Designing a nanobody against an antibiotic biosynthesis monooxygenase

The target, antibiotic biosynthesis monooxygenase from Brevundimonas sp.: MYGLITRLTANPGQREALTELLVGGLAYRPGCLSYIVALDPQTHDGLWVTEVWMDEAAHKASLAMPETKSFTTRGWPMIATMHDTVVTQPVGGLGLD

The starting nanobody, numbered sequentially along its chain: QVQLVESGGGVVQTGDSLMLSCTVSGHFALGFAMGWFRQTPRKQREFVAAINYWGDETIYGNSVKGRFTVSRDNAKNMVYLRMNSLKPEDTAVYFCAVLNSFGLSLASVNNYNYWGQGTQVTVSS

Predicted starting complex, target first:
Amino acid sequence: MYGLITRLTANPGQREALTELLVGGLAYRPGCLSYIVALDPQTHDGLWVTEVWMDEAAHKASLAMPETKSFTTRGWPMIATMHDTVVTQPVGGLGLD
Amino acid sequence: QVQLVESGGGVVQTGDSLMLSCTVSGHFALGFAMGWFRQTPRKQREFVAAINYWGDETIYGNSVKGRFTVSRDNAKNMVYLRMNSLKPEDTAVYFCAVLNSFGLSLASVNNYNYWGQGTQVTVSS
Repeated sequence: MYGLITRLTANPGQREALTELLVGGLAYRPGCLSYIVALDPQTHDGLWVTEVWMDEAAHKASLAMPETKSFTTRGWPMIATMHDTVVTQPVGGLGLD
Repeated sequence: QVQLVESGGGVVQTGDSLMLSCTVSGHFALGFAMGWFRQTPRKQREFVAAINYWGDETIYGNSVKGRFTVSRDNAKNMVYLRMNSLKPEDTAVYFCAVLNSFGLSLASVNNYNYWGQGTQVTVSS
């Protein structure tokens, strides 16, 4: 499995709308095993996206999908900063059986 | 850790063609744009060309439009700059860069998050 953890900072006042677009637009791509969007309770505009993919190839294929391109048109105007992505090697968990 | 490595620079003559390559390593949650910039001594970095992740948006600096072509191969994480009809004024260090913040101008040097070390192109008269 191939894991990604990304921290985002939304533009002021846009965190809720951005969260809805992330969950609605990106959570259901083929090869994605888990897609969790969480608000950062320590900041007003911060949020985290935790992804688990079958493998790195499935994630790379997802970048070419229409859903991903459509998100960059609608969702990206709401992102002030996309911070560095942390790579993980998931070994399992509840919901990943 | 994002790393960019340019290659393909060298010394050529006026009117020659040259292809630069940039290899990108690292992990990106979403697609990323790529840009080419160049710099001569005593000048700021000049925008040359850029391409979005999907290859359907390309833009060129006015001084290179019609002579240079940017392209990419996402399977290999590579971007290319084909330079035709080279002139002495194209002599510079050429840099590739990644834009991983969306919706910013692809032509603005200050929007690019990661940079290569550069490759020298020298065009003799």

All structures and binding changes here are computed predictions, and none is confirmed by measurement.

1. Predicted binding by the Trp54Phe variant trails that of the baseline, the starting nanobody, by a wide margin. In CDR2, Trp54 hydrogen-bonds to the backbone of target Leu63 and rests against target Lys69 and Thr72. Phenylalanine lacks the indole NH, which may matter in this setting, but the variant has no reliable placement on the target to examine.

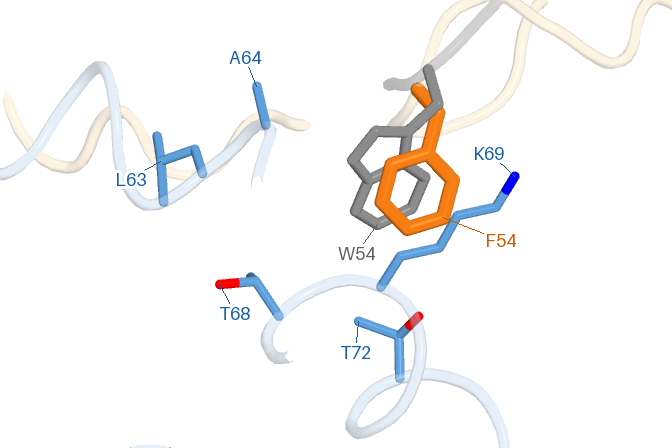
Trp54Phe overlaid on the earlier pose near target Leu63, Lys69 and Thr72, with the old side chain gray, the new one orange and target residues blue. Throughout, dashed lines are the polar contacts of just the one model drawn; the text follows the consensus of the predictions, so the two can differ.

2. For Phe28Asn, Asp56Tyr and Gly103Met together, the prediction is much weaker binding. Asp56 in CDR2 forms a salt bridge with target Lys69, which neutral tyrosine cannot reproduce. Phe28 in CDR1 only grazes the target, and Gly103 in CDR3 makes no lasting contact. No dependable complex emerges, and the individual effects cannot be separated.

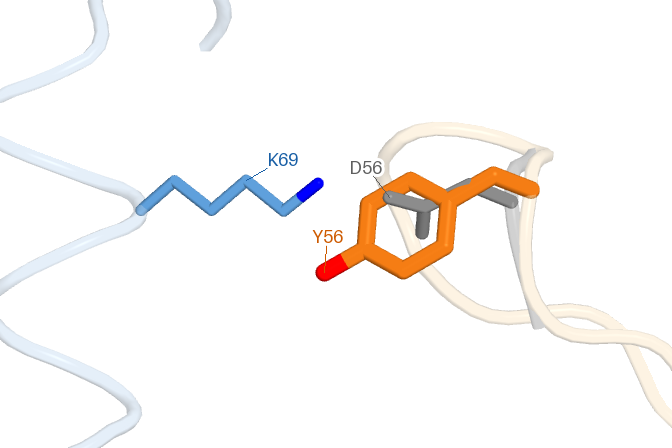
Asp56Tyr overlaid on the earlier pose, with target Lys69.

3. Introduced into the binder, Phe28Ser, Leu30Ala and Gly103Ile give a severely compromised predicted affinity. Leu30 in CDR1 sits against target Phe71 and Met82, a hydrophobic patch that alanine is probably too short to fill. This is only one possible cause, since the mutations come together and the variant's position is uncertain.

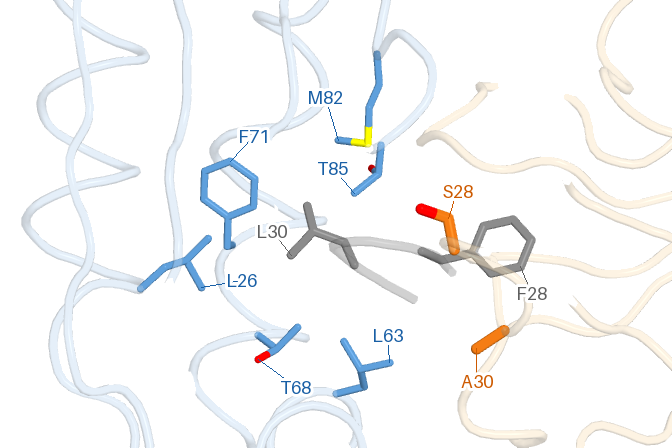
Leu30Ala and Phe28Ser overlaid on the earlier pose, with target Leu63, Phe71 and Met82.

4. Binding by the Tyr53Trp, Asn100Ile variant is expected to fall far behind the baseline. Tyr53 in CDR2 leans on Leu63 in a target helix, while Asn100 in CDR3 just brushes target Met82. Both replacements are more hydrophobic, yet the model finds no convincing fit.

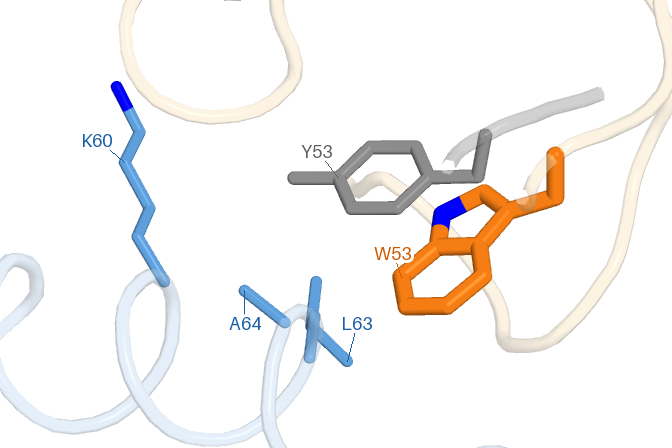
Tyr53Trp with target Lys60, Leu63 and Ala64.

5. With Tyr53Gln and Tyr114Arg, the computed verdict is greatly weakened binding. Glutamine removes the ring that covers target Leu63, and arginine replaces a CDR3 tyrosine that hydrogen-bonds to target Asp84. Arginine could in principle pair with that carboxylate, but no trustworthy arrangement appears.

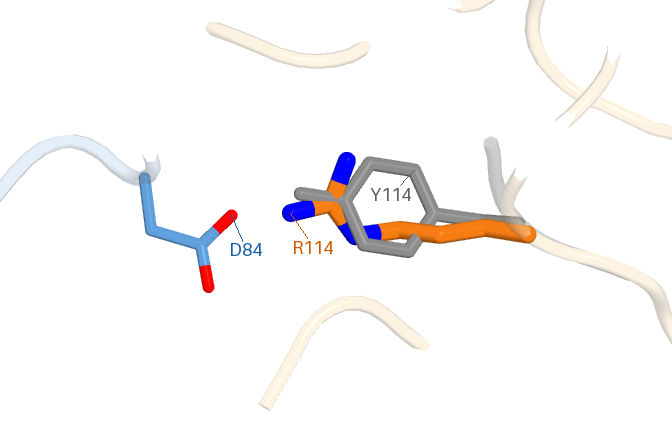
Tyr114Arg overlaid on the earlier pose, with target Asp84.

6. Introducing Phe28Leu and Ala29Met sharply lowers the predicted affinity. Phe28 lightly touches target His59 and Leu63, and the backbone of Ala29 hydrogen-bonds to that histidine. A long methionine might crowd this close approach, though without a credible complex that remains conjecture. The starting nanobody is still the baseline.

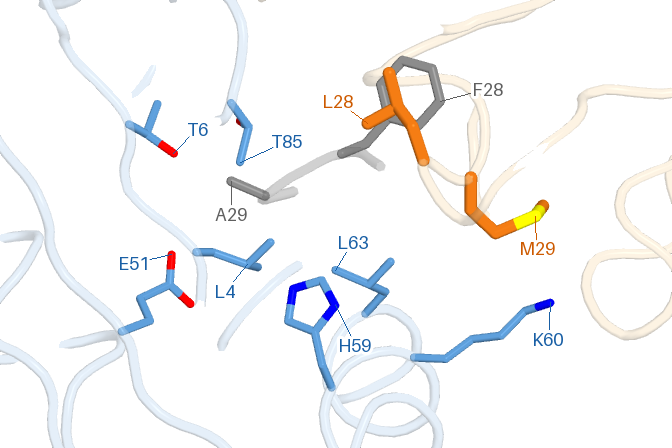
Ala29Met and Phe28Leu overlaid on the earlier pose, with target Thr6, His59 and Leu63.

7. Modelled binding by the Ala33Glu, Gly103Ala, Leu106Val variant surpasses that of the baseline. Ala103 gives CDR3 a nonpolar contact with target Pro77 that glycine lacked, while binder Phe102 leaves target Thr72. Position 33 in CDR1 and position 106 in CDR3 have no persistent contact before or after. The credit cannot be divided, and all three mutations enter the new baseline.

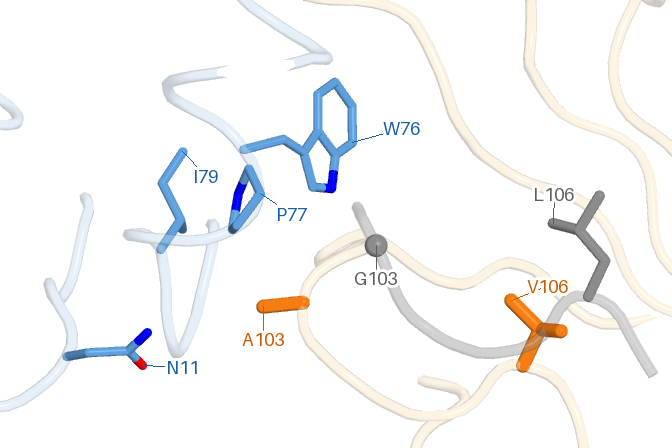
Gly103Ala and Leu106Val with target Trp76, Pro77 and Ile79.

8. For Phe32Pro with Trp54Phe, the prediction is improved binding. Phe54 gives up the hydrogen bond to target Leu63 and the packing on Thr68 and Thr72, lying instead against Ala64 and Lys69. In CDR1, Pro32 loses phenylalanine's faint touch on target Trp76, but binder Glu33 now hydrogen-bonds to and packs against that tryptophan, and binder Ala29 reaches target Thr6. Proline may reshape the loop. Trp54Phe alone fares badly in candidate 1, so its effect appears to depend on the surrounding sequence. Both mutations are carried forward.

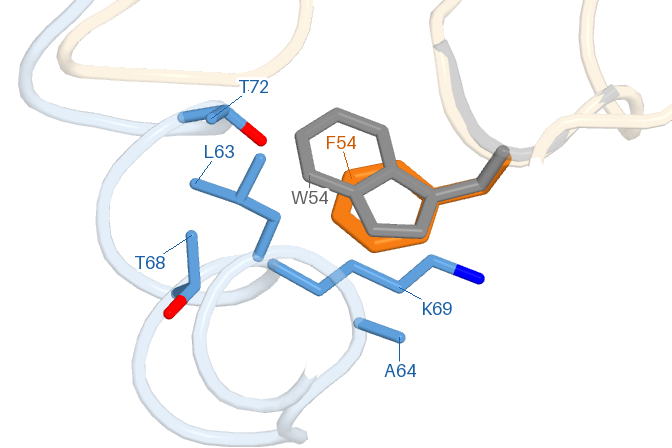
Trp54Phe with target Leu63, Ala64, Thr68, Lys69 and Thr72.

9. Placed in CDR1, Gly31Val gives a heavily compromised predicted affinity. Glycine scarcely meets target Leu63 and Trp76, whereas valine packs against both, so the added contact does not explain the loss. The loop may need glycine's small size or its unusual backbone freedom.

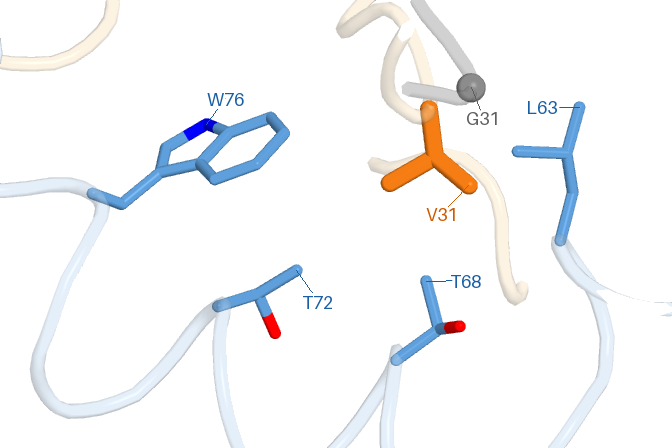
Gly31Val with target Leu63 and Trp76.

10. Predicted binding by the Leu30Met variant trails that of the baseline. Methionine keeps leucine's contacts with target Phe71, Trp76 and Met82 and adds Thr68. Again, more contact does not help. Branched leucine may fit this patch better, with less flexibility to surrender on binding.

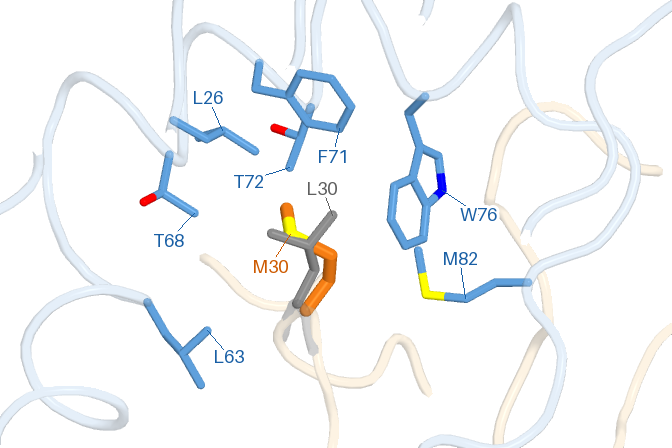
Leu30Met with target Thr68, Phe71, Trp76 and Met82.

11. For Leu104Asn in CDR3, the computed result is stronger binding. Neither side chain keeps any contact with the target, so the interface offers no direct explanation. A polar residue might favor a useful loop shape. Asn104 joins the baseline.

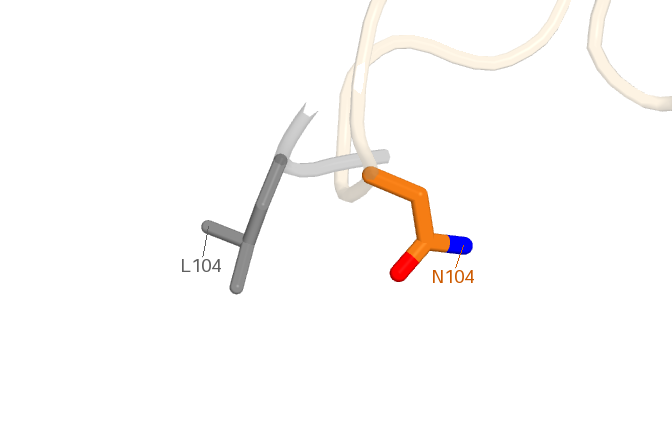
Leu104Asn, with no target residue close enough to be drawn.

12. Introduced into the binder, Asn100Ser leaves the predicted affinity essentially conserved. In the current baseline, the backbone of Asn100 hydrogen-bonds to the backbone of Met82 in a target strand, and serine preserves this link. A main-chain bond can evidently survive an exchange of small, neutral polar side chains. The baseline retains Asn100.

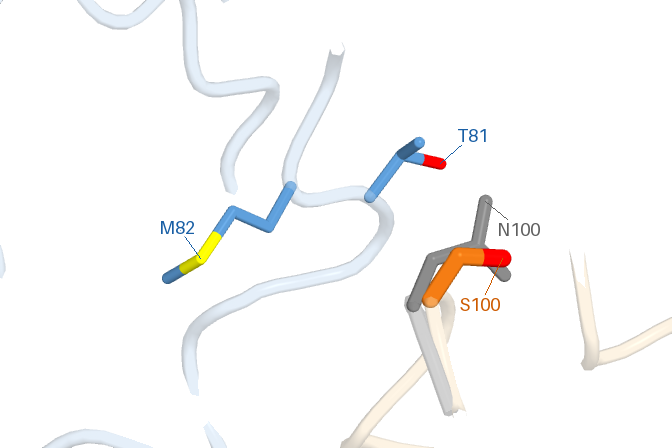
Asn100Ser with target Thr81 and Met82.

13. Binding by the Phe28Leu, Tyr53Asp, Tyr114Phe variant is modelled as far below the baseline. Aspartate puts a charge where Tyr53 covers hydrophobic target Leu63, and Phe114 lacks the hydroxyl for bonding to target Asp84. Phe28 has only glancing contact with target Leu4 and His59. Any of these mutations could contribute, as the variant settles into no reliable position.

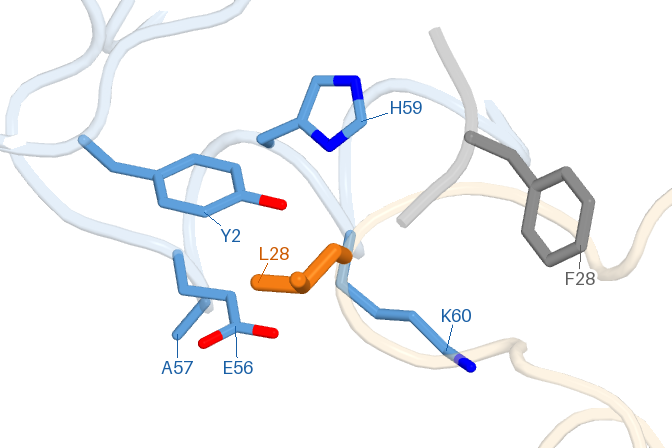
Phe28Leu overlaid on the earlier pose, with target Tyr2, His59 and Lys60.

14. For Asp56Ile, the prediction is much weaker binding. The salt bridge to target Lys69 gives way to a marginal touch. Elsewhere, hydrogen bonds from binder Glu33 to target Trp76 and from the binder's Ala103 backbone to target Ile79 disappear, although binder Leu30 gains packing on target Met82. This single mutation suggests that the charge pair helps hold the wider interface in place.

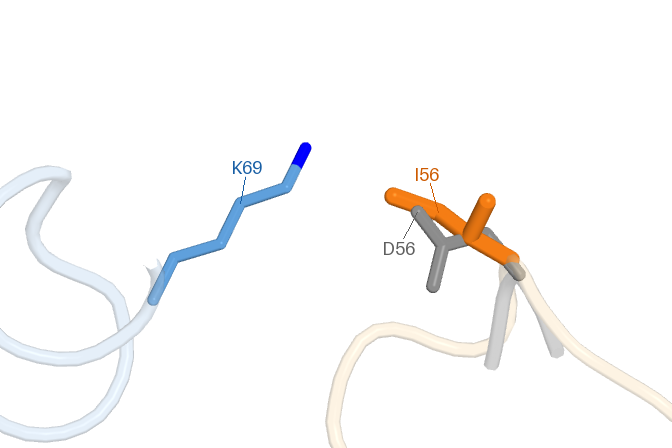
Asp56Ile with target Lys69.

15. Introducing Ser101Met and Phe102Leu into CDR3 compromises the predicted affinity. Met101 trades serine's hydrogen bond to the backbone of target Ala80 for packing on Thr81. Leu102 still meets target Trp76, Ile79 and Met82 but loses the main-chain bond to Ile79. Binder Leu30 also picks up target Met82. The added nonpolar contact seems not to repay the lost hydrogen bonds.

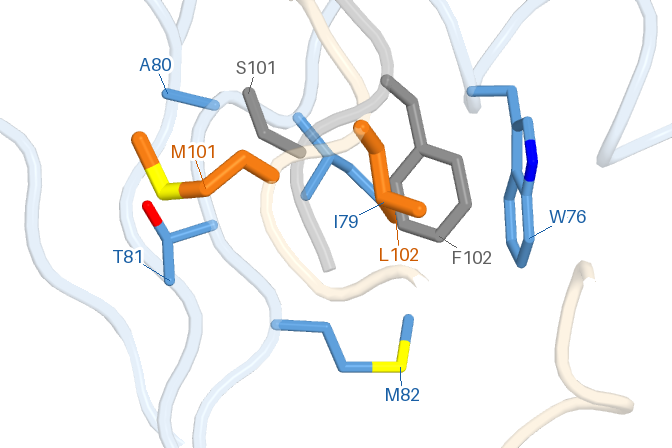
Phe102Leu and Ser101Met with target Trp76 and Ile79 through Met82.

16. Computed binding by the Asn100Asp variant falls far short of the baseline. The main-chain bond to target Met82 is lost, as are binder Ser101's bond to target Ala80 and binder Phe102's hold on target Trp76 and Ile79. New packing by binder Leu30, Ser101 and Ala103 does not compensate. Since aspartate resembles asparagine in shape and serine is tolerated, the negative charge is the likely problem.

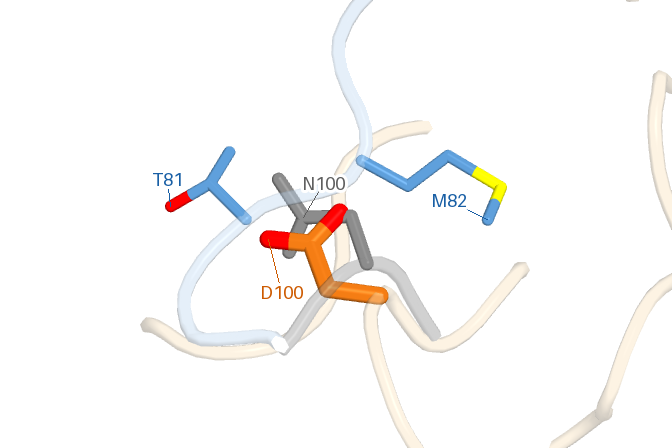
Asn100Asp with target Thr81 and Met82.

17. With Asn100Pro, Phe102Asn and Tyr114Asn, the forecast is greatly weakened binding. Proline, which has no backbone NH, loses the bond to target Met82. Asn102 gives up phenylalanine's packing and its backbone bond to target Ile79, and Asn114 hardly reaches target Asp84. Hydrogen bonds from binder Glu33, Asn74 and Ala103 also vanish, so the disruption extends beyond the mutated sites.

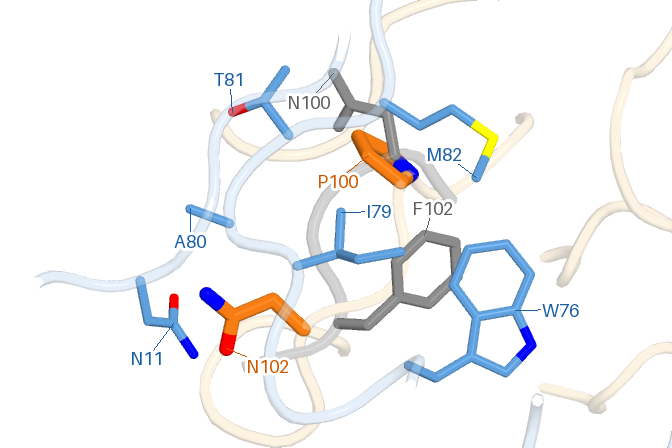
Phe102Asn and Asn100Pro with target Asn11, Trp76, Ile79 and Met82.

18. Introduced together, Asn100Ser, Phe102Leu and Ala103Val reduce the predicted affinity. Ser100 keeps the backbone bond to target Met82, but Leu102 retains only its packing on target Trp76. Val103 touches target Ala80, and positions 102 and 103 both lose their main-chain bonds to target Ile79. Binder Leu30 shifts from target Trp76 to Met82. Because Asn100Ser alone is neutral, suspicion falls on the other two mutations.

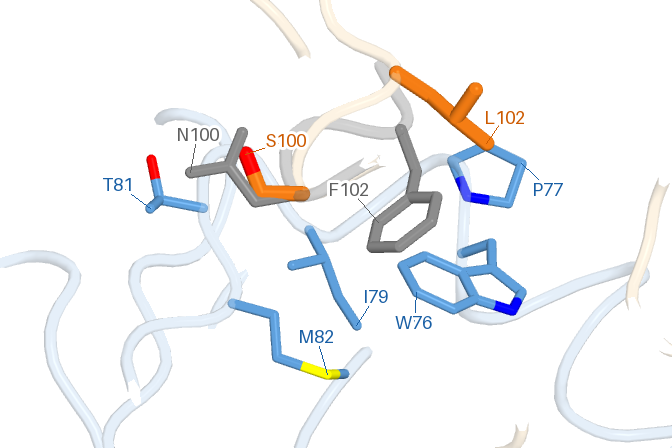
Phe102Leu and Asn100Ser with target Trp76, Ile79 and Met82.

The best design overall is candidate 11, carrying Phe32Pro, Ala33Glu, Trp54Phe, Gly103Ala, Leu104Asn and Leu106Val. It is predicted to bind far better than the starting nanobody, with moderate confidence in the modelled interface.

Its sequence: QVQLVESGGGVVQTGDSLMLSCTVSGHFALGPEMGWFRQTPRKQREFVAAINYFGDETIYGNSVKGRFTVSRDNAKNMVYLRMNSLKPEDTAVYFCAVLNSFANSVASVNNYNYWGQGTQVTVSS

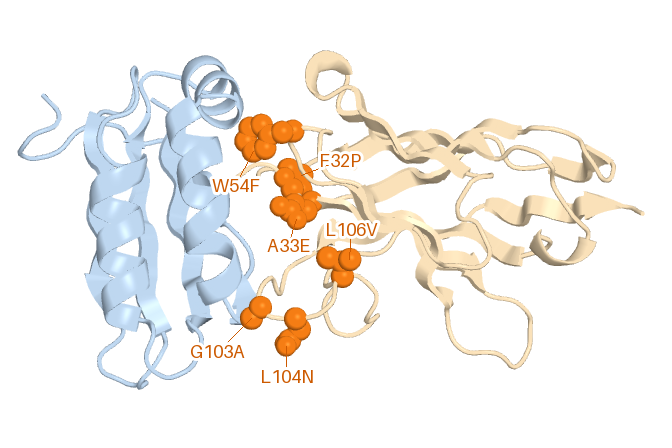
The final complex, with the target pale blue, the binder pale orange and side chains that differ from the start as orange spheres.

On this target, the predictions favor a CDR3 that hydrogen-bonds along the target's backbone from Ile79 to Met82. That suggests neutral asparagine or serine at binder position 100, serine at 101, phenylalanine at 102 and compact alanine at 103, with asparagine preferred to leucine at 104. The target's hydrophobic patch around Phe71 and Trp76 suits binder Leu30 and Phe102, with Glu33 hydrogen-bonding to the tryptophan. Along the target's helical surface, the favored design places aromatic Tyr53 on Leu63, Phe54 (introduced alongside Pro32) on Ala64 and Lys69, and acidic Asp56 opposite Lys69.

The model also retains hydrogen bonds from binder His27 to target Tyr2, from the binder's Ala29 backbone to target His59, from framework Asn74 and Asn77 to target Lys60, and from binder Tyr114 to target Asp84, though none is tested in isolation. The predictions argue against a negative charge at binder position 100, losing the charge at 56, replacing Gly31 with a bulky residue, and trading CDR3's hydrogen bonds for extra hydrophobic contact.